A binder at this site on the RelE-like cytotoxic translational repressor, part of a toxin-antitoxin stability system, faced mixed chemistry. Hydrophobic side chains on the target's strands and helices favor burial, whereas its glutamates, arginines and exposed backbone need polar partners once water is displaced.

Target sequence: MPELFQWITLLPMQTVAELPEYIRTADKLLSAEERQDIIRYLAEHPKDGDLMEGTGGVRKLRWRRGGQGKSGGVRVIYYFHDDAMPLYLLTLFAKGDRANLSKAERNELAGLTTLLVKAWRGKRA

Starting nanobody (VHH): QLQLVESGGGLVQAGGSMRLSCAASRNVGGFTMGWHRQAPGKQRELVAKIMIQLHNRADSVKGRFTISRDNTKNTVYLQMNSLKVEDTAVYYCAARFFTSDAEYWGQGTQVTVSS

A model of the two together, with the target as the first chain:
Amino acid sequence: MPELFQWITLLPMQTVAELPEYIRTADKLLSAEERQDIIRYLAEHPKDGDLMEGTGGVRKLRWRRGGQGKSGGVRVIYYFHDDAMPLYLLTLFAKGDRANLSKAERNELAGLTTLLVKAWRGKRA
Amino acid sequence: QLQLVESGGGLVQAGGSMRLSCAASRNVGGFTMGWHRQAPGKQRELVAKIMIQLHNRADSVKGRFTISRDNTKNTVYLQMNSLKVEDTAVYYCAARFFTSDAEYWGQGTQVTVSS
């Protein structure tokens, strides 16, 4: 099984794509260094965020912001399906009021992930 | 396309409460809905935004303002409590689809907080 070991060793880092909503929010909440750190981390650890059940692959990653002047971390909301398509950074929010999504809200997220998959497949077709 | 109409603004005494509404002309699934405000002589600033139930608020309004949405009415609300004179501004509703840079804006509604 030399080819299996070679494939495991050579698995590419996950491609990460920032969607416009994420960019707009990150520009307000994160430094440039923190923005790059999140990209690098998720490229290496695409499954580390908590999976939001019923969303088709939306995950929430808790992220600590830099030291001074911040009043807590952020939650990075991203979509990861598999290594065949980019990991999509959807949005982020400061530590806040929202604890759980309802079934209806998770279904709405699942609808948005379907749009992402269709857009990706359309580009490759 | 998407049309946004704000309502609920007006005159309120400091310490009071007010709820703004933003009615959308269609379902706003996949949109980030936001409230911005512009005081005289100031730049327009984000107050709060919501995508589904994931929301962010400006630090200056945390604990006082709450954004919410009612998908059955295609409406987004800004509940403003403990109002201060410095909250006086024109409040604008905005929408942006999560994969797009395109923005949709309402006409604005005036909020005046008197001491």
């Amino acid at each position: 099984m030399p080819e299996l070991f070679q494939w495991i060793t050579l698995l590419p880092m996950q491609t990460v794509a920032e969607l416009p909503e994420y960019i707009r929010t990150a520009d307000k909440l994160l430094s440039a260094e923190e923005r790059q750190d999140i990209i690098r981390y998720l490229a290496e650890h695409p499954k580390d965020g908590d999976l939001m059940e019923g969303t088709g692959g939306v995950r929430k990653l808790r992220w600590r912001r830099g030291g001074q002047g911040k009043s807590g971390g952020v939650r990075v909301i991203y979509y990861f399906h598999d290594d065949a398509m980019p990991l999509y950074l959807l949005t982020l929010f400061a530590k806040g009021d929202r604890a759980n999504l309802s079934k209806a809200e998770r279904n709405e997220l699942a609808g948005l992930t379907t749009l992402l998959v269709k857009a990706w497949r359309g580009k490759r077709a | 396309q998407l049309q946004l109409v704000e309502s609920g603004g007006g005159l309120v005494q400091a310490g009071g409460s007010m709820r703004l509404s933003c009615a959308a002309s269609r379902n706003v699934g996949g949109f980030t809905m936001g409230w911005h405000r512009q005081a005289p002589g100031k730049q327009r600033e984000l107050v709060a935004k919501i995508m589904i139930q994931l929301h962010n608020r400006a630090d200056s309004v945390k604990g006082r303002f709450t954004i919410s949405r009612d998908n059955t009415k295609n409406t987004v609300y800004l509940q403003m409590n403990s109002l201060k004179v410095e909250d006086t501004a024109v409040y604008y509703c905005a929408a942006r689809f999560f994969t797009s840079d395109a923005e949709y804006w309402g006409q604005g509604t005036q909020v005046t907080v008197s001491s």

All structures and binding effects described here were predicted by computation, not measured in a laboratory. Each variant was compared with the baseline, the best design up to that point. Numbering is sequential along each chain, not an antibody scheme, and residues belong to the binder unless labelled as the target's.

## Variant 1

Q53E/L54Y/H55I was predicted to weaken binding greatly and was not kept. In the starting CDR2 loop, Q53 hydrogen-bonded to target E105, L54 lay against target I77 and F93, and H55 hydrogen-bonded to target D97. The variant could not be placed reliably. Charge repulsion, crowding by tyrosine and a lost hydrogen bond were all possible causes.

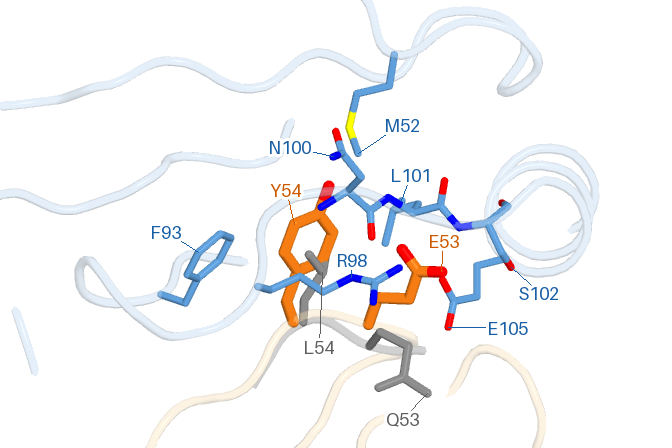
L54Y and Q53E overlaid on the earlier pose near target F93, L101 and E105, with old side chains gray, new ones orange and target residues blue. Each close-up shows one of several predicted models, with close polar atoms joined by dashes; the text goes by what most predictions agree on, which may be fewer bonds.

## Variant 2

Q53G/N56E was predicted to strengthen binding and became the baseline. Glycine gave up the hydrogen bond to target E105. Whereas N56 had bonded to the backbone of target L92 and A94, E56 kept only the latter bond and rested against target F93 and A94. D101 also lost its salt bridge to target R24, so the contacts did not readily explain the gain.

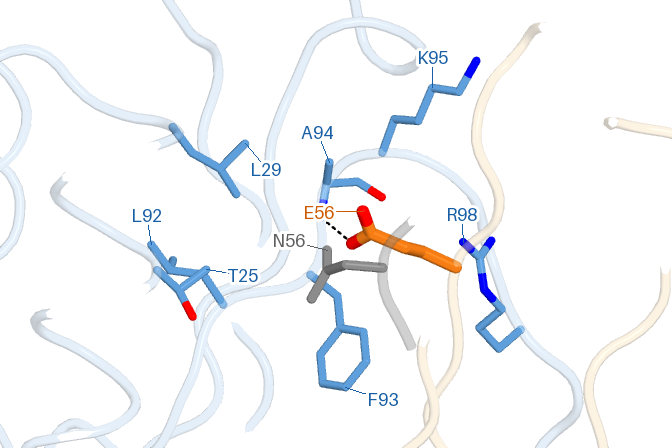
N56E beside target L92, F93, A94 and K95.

## Variant 3

K49W/L54V was predicted to weaken binding sharply, so the baseline stood. K49 had been hydrogen-bonding to the backbone of target L92, while L54 nestled against target I77, F93 and L101. No dependable pose emerged. Tryptophan may have been unable to replace lysine's flexible donor, and valine may have been too short.

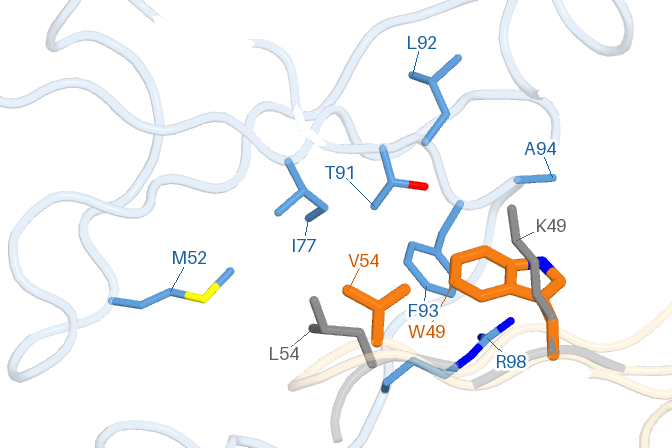
L54V and K49W superimposed on the earlier pose, with target I77, L92 and F93.

## Variant 4

G30A/E103S, predicted to weaken binding greatly, was dropped. G30 in CDR1 had only grazed target L112, and E103 in CDR3 had leaned on target R24. With the variant's placement uncertain, the cause was unclear, though losing glycine's backbone freedom or a negative charge near arginine could have mattered.

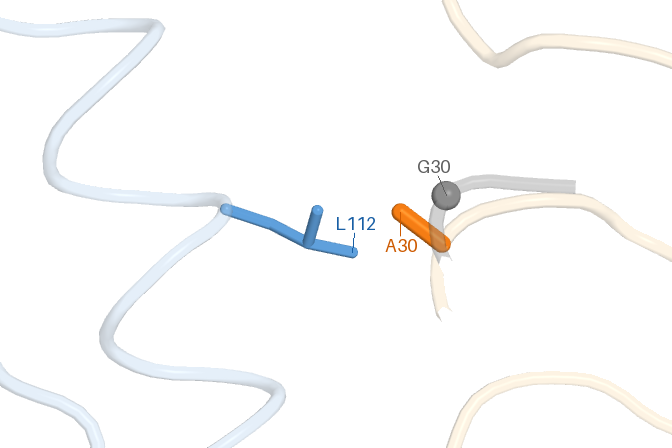
G30A laid onto the earlier pose beside target L112.

## Variant 5

E56V/R96Y was predicted to weaken binding severely and was set aside. Valine could not reproduce the side-chain hydrogen bond from E56 to target A94. R96 had touched target E21 and R24, so tyrosine may have removed attraction to the former along with repulsion from the latter. There was no reliable pose to distinguish these effects.

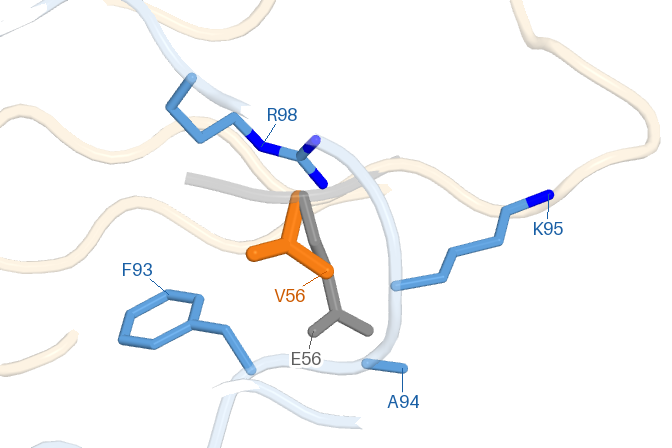
E56V overlaid on the earlier pose near target F93, A94 and K95.

## Variant 6

L54Y/H55I/F97G was predicted to weaken binding greatly, leaving the baseline unchanged. Of the replaced residues, only L54 had been well seated, against target I77, F93 and L101. The new complex was too uncertain to interpret. Sharing L54Y/H55I with variant 1 cast suspicion on that pair without separating its members.

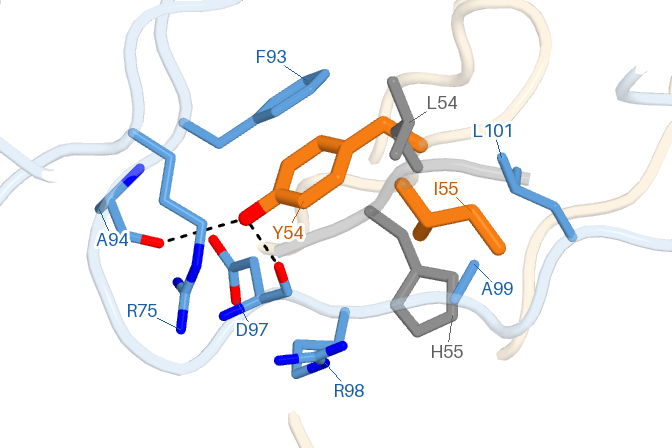
L54Y and H55I with target R75, F93, D97 and L101.

## Variant 7

K49S/F98P/S100A was predicted to weaken binding by a wide margin and was discarded. F98 had sat among target L19, L90, L112 and L116, its backbone bonded to that of target E21. Proline lacks both the aromatic ring and a backbone NH, and serine lacks the reach of K49. Either loss was plausible, but no trustworthy pose was obtained.

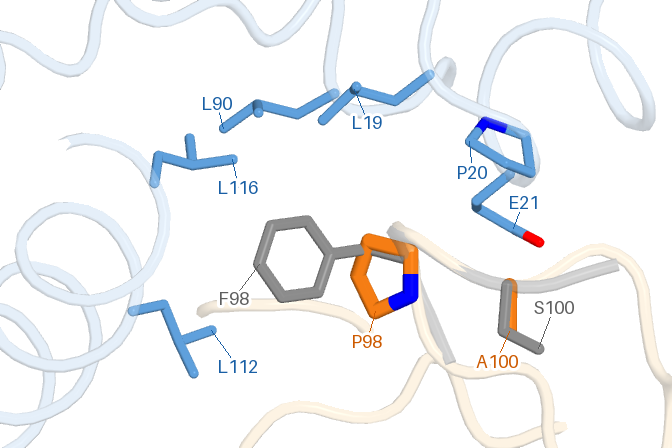
F98P and S100A on the earlier pose, near target L19, P20, L90 and L112.

## Variant 8

S100W alone was predicted to weaken binding greatly and was not retained. S100 had merely brushed target P20, and the variant had no convincing placement. A large indole may have crowded the interface or distorted CDR3. Light contact did not necessarily mean spare room.

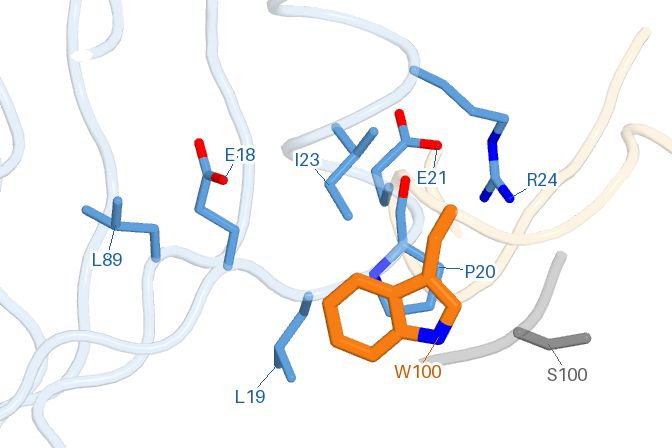
S100W superimposed on the earlier pose beside target P20, E21 and R24.

## Variant 9

R57N/F98H was predicted to weaken binding sharply, and the baseline stayed. R57 had made only glancing contact with target K95, whereas F98 had occupied the target's leucine cluster. The more polar histidine probably suited that surface poorly, although the pose was unreliable and neither change was tested alone.

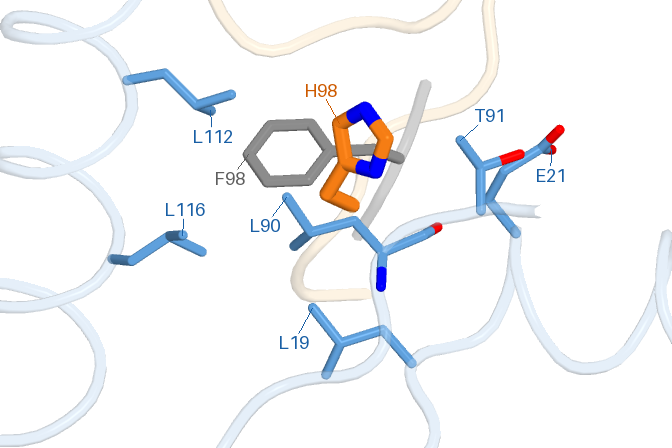
F98H among target L19, L90, L112 and L116.

## Variant 10

K49V/L54M/H55D, predicted to weaken binding severely, was dropped. Valine removed the group that had bonded to the backbone of target L92, methionine reshaped the side chain facing target I77 and F93, and aspartate added charge at a lightly engaged position. Their effects could not be separated, and the binding geometry was unresolved.

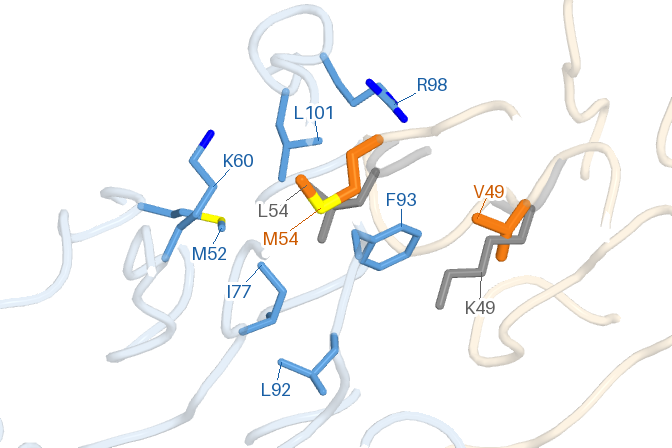
L54M and K49V overlaid on the earlier pose, with target I77, L92 and F93.

## Variant 11

R96Y/F97W/S100E was predicted to weaken binding greatly and was not kept. R96 had lain against target E21 and R24, while F97 and S100 had offered little contact. No reliable complex resulted. R96Y also appeared in variant 5, suggesting that the arginine was useful despite its like-charged neighbor.

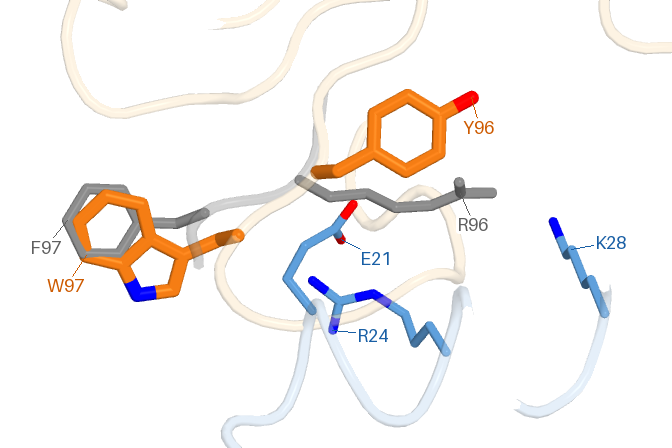
R96Y and F97W laid onto the earlier pose near target E21, R24 and K28.

## Variant 12

S100N was predicted to strengthen binding and was carried forward. Where serine had skimmed target P20, N100 hydrogen-bonded through its backbone to target R24, although F98 lost contact with target L116. Because the bond used backbone, asparagine probably helped by favoring a loop shape that the bulky tryptophan of variant 8 did not.

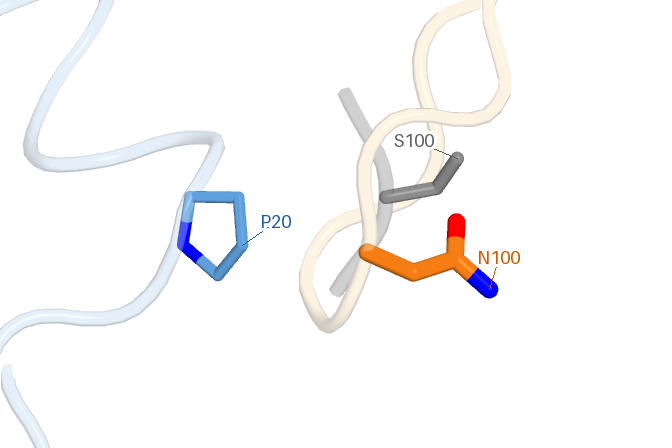
S100N beside target P20.

## Variant 13

H55T/F97S was predicted to weaken binding, so the baseline held. H55 had by now formed a backbone hydrogen bond to target R75, but T55 only grazed target F93, D97 and R98. S97 preserved the backbone bond that F97 had made to target R24. The loss at position 55 may have outweighed new contacts elsewhere, including M51 against target T91.

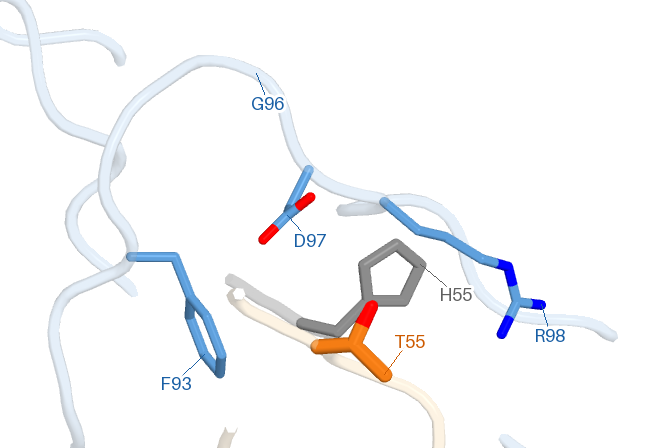
H55T near target F93, D97 and R98.

## Variant 14

H55F/T99L was predicted to strengthen binding and became the baseline. F55 traded the bond to target R75 for packing against target D97 and R98. L99 settled against target L115 and L116, where threonine had hardly reached. Added burial at either position could have offset the hydrogen bond lost between T32 and target E21.

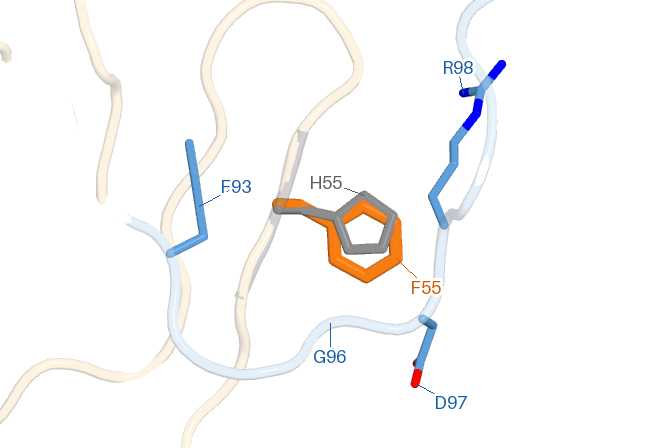
H55F near target F93, D97 and R98.

## Variant 15

M51W/F55T/F97S was predicted to strengthen binding, and all three changes were kept. M51 had made only marginal contact, but W51 spread across target L90, T91, F93 and L109. T55 hydrogen-bonded to the backbone of target R98, and S97 retained the backbone bond to target R24. The backbone of G53 also gained a bond to target R98.

T55 and S97 had fared worse together in variant 13, which pointed to the broad tryptophan ring as the likely contributor. The baselines differed, however, so its effect was not isolated.

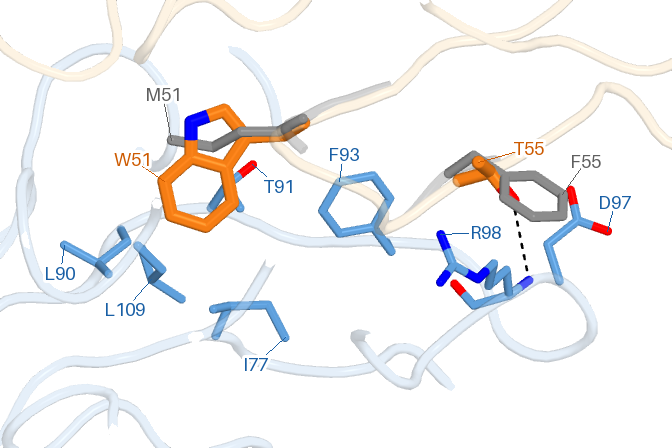
M51W and F55T with target L90, T91, F93, R98 and L109.

## Variant 16

G29R/T32H/W51L was predicted to weaken binding greatly and was discarded. The binder shifted, and L51 only brushed target E21, abandoning the surface that tryptophan had covered. K49 lost its hold on target L92 and F93. H32 met target E21 and R29 grazed target G111 and L115, apparently poor compensation.

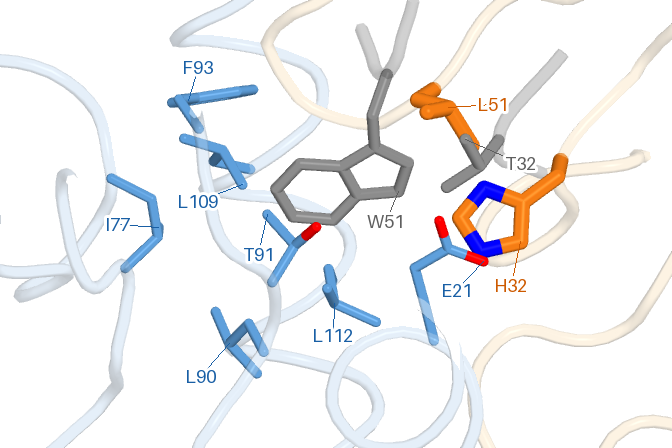
W51L and T32H with target E21, L90, F93 and L109.

## Variant 17

L54F/F98V was predicted to weaken binding and was not adopted. F54 still touched target M52, I77, F93 and L101 but lost target A99 and N100, while T55 lost its bonds to target R98. V98 reached target E21 and L90, but no longer target L19 or L112. Excess bulk at 54, too little at 98, or both could have been responsible.

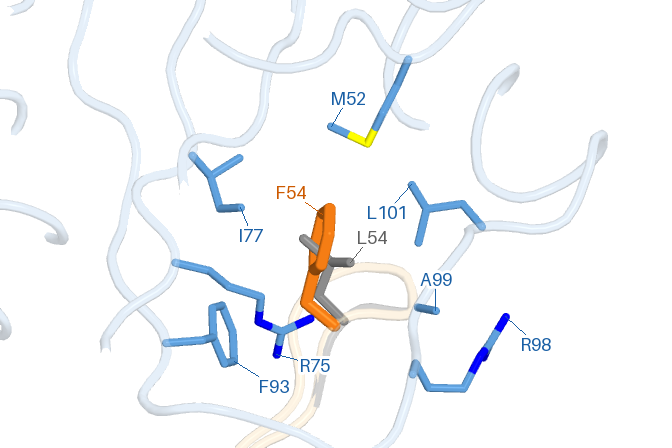
L54F among target M52, I77, F93 and L101.

## Variant 18

T55P/F98D/N100M, predicted to weaken binding severely, was set aside. In a shifted pose, P55 lost the bonds to target R98, and D98 left the target's leucine cluster. M100 exchanged the bond to target R24 for contact with target L115 and A119. Proline's missing donors and the cost of burying aspartate were both plausible causes.

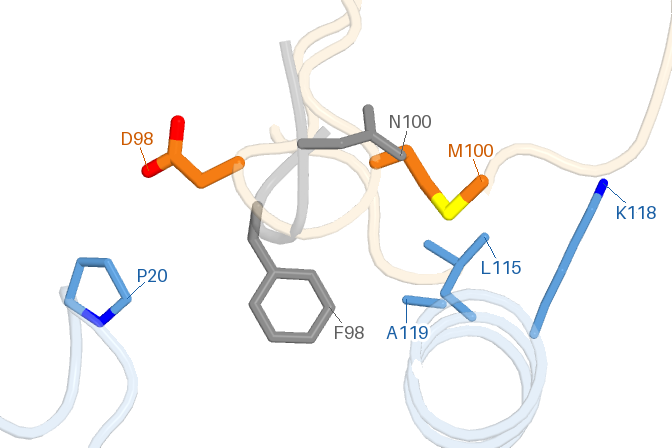
F98D and N100M near target P20, L115 and A119, with the old binder laid onto the new pose.

## Variant 19

L54Y/F98I was predicted to weaken binding greatly and was not kept. Y54 reached target K60 but lost target A99 and N100, and T55 disengaged from target R98. I98 gave up target L19 and L112. The resemblance to variant 17 suggested that a ring at 54 disturbed neighboring loop contacts, while a branched residue at 98 covered too little surface.

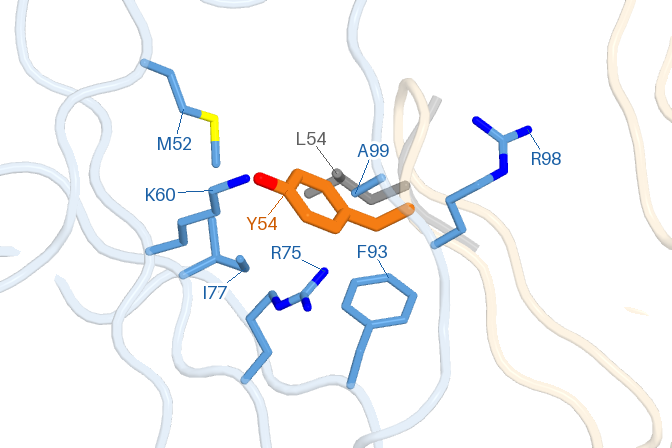
L54Y among target M52, K60, I77 and F93.

## The final design and the target's preferences

Variant 15 was the best overall. It carried M51W/Q53G/H55T/N56E/F97S/T99L/S100N, had a confidently modelled interface, and was predicted to bind far more strongly than the start.

Final sequence: QLQLVESGGGLVQAGGSMRLSCAASRNVGGFTMGWHRQAPGKQRELVAKIWIGLTERADSVKGRFTISRDNTKNTVYLQMNSLKVEDTAVYYCAARSFLNDAEYWGQGTQVTVSS

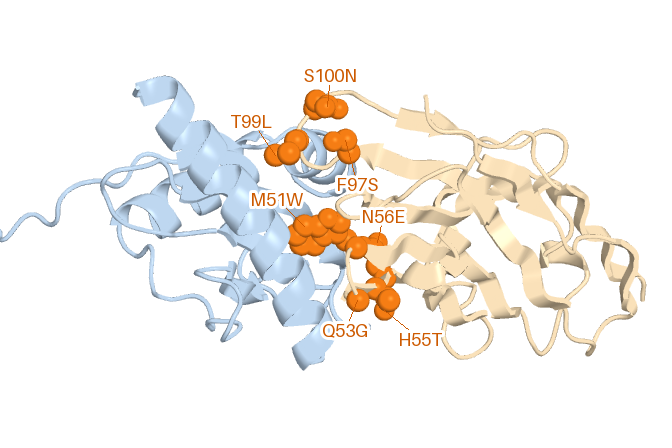
The final complex, with the target pale blue, the binder pale orange and side chains that differ from the start as orange spheres.

The predictions favored hydrophobic anchors of particular shapes: broad W51 over target L90, T91, F93 and L109, compact L54 against target I77, F93 and L101, and aromatic F98 among target L19, L90 and L112.

Around these, they favored polar side chains meeting the target's backbone: K49 with target L92, E56 with target A94 and, in the presence of W51, T55 with target R98. Small or polar G53, S97 and N100 offered their own backbone to target R98 or R24. Arginines at 57, 69 and 96 formed salt bridges with target D97, E108 and E21, respectively.

The predictions disfavored tryptophan at 100 and every variant that replaced K49, W51, L54, R96 or F98, even with another hydrophobic residue at an anchor. Only position 100 was changed alone, so the other preferences were inferred from combinations.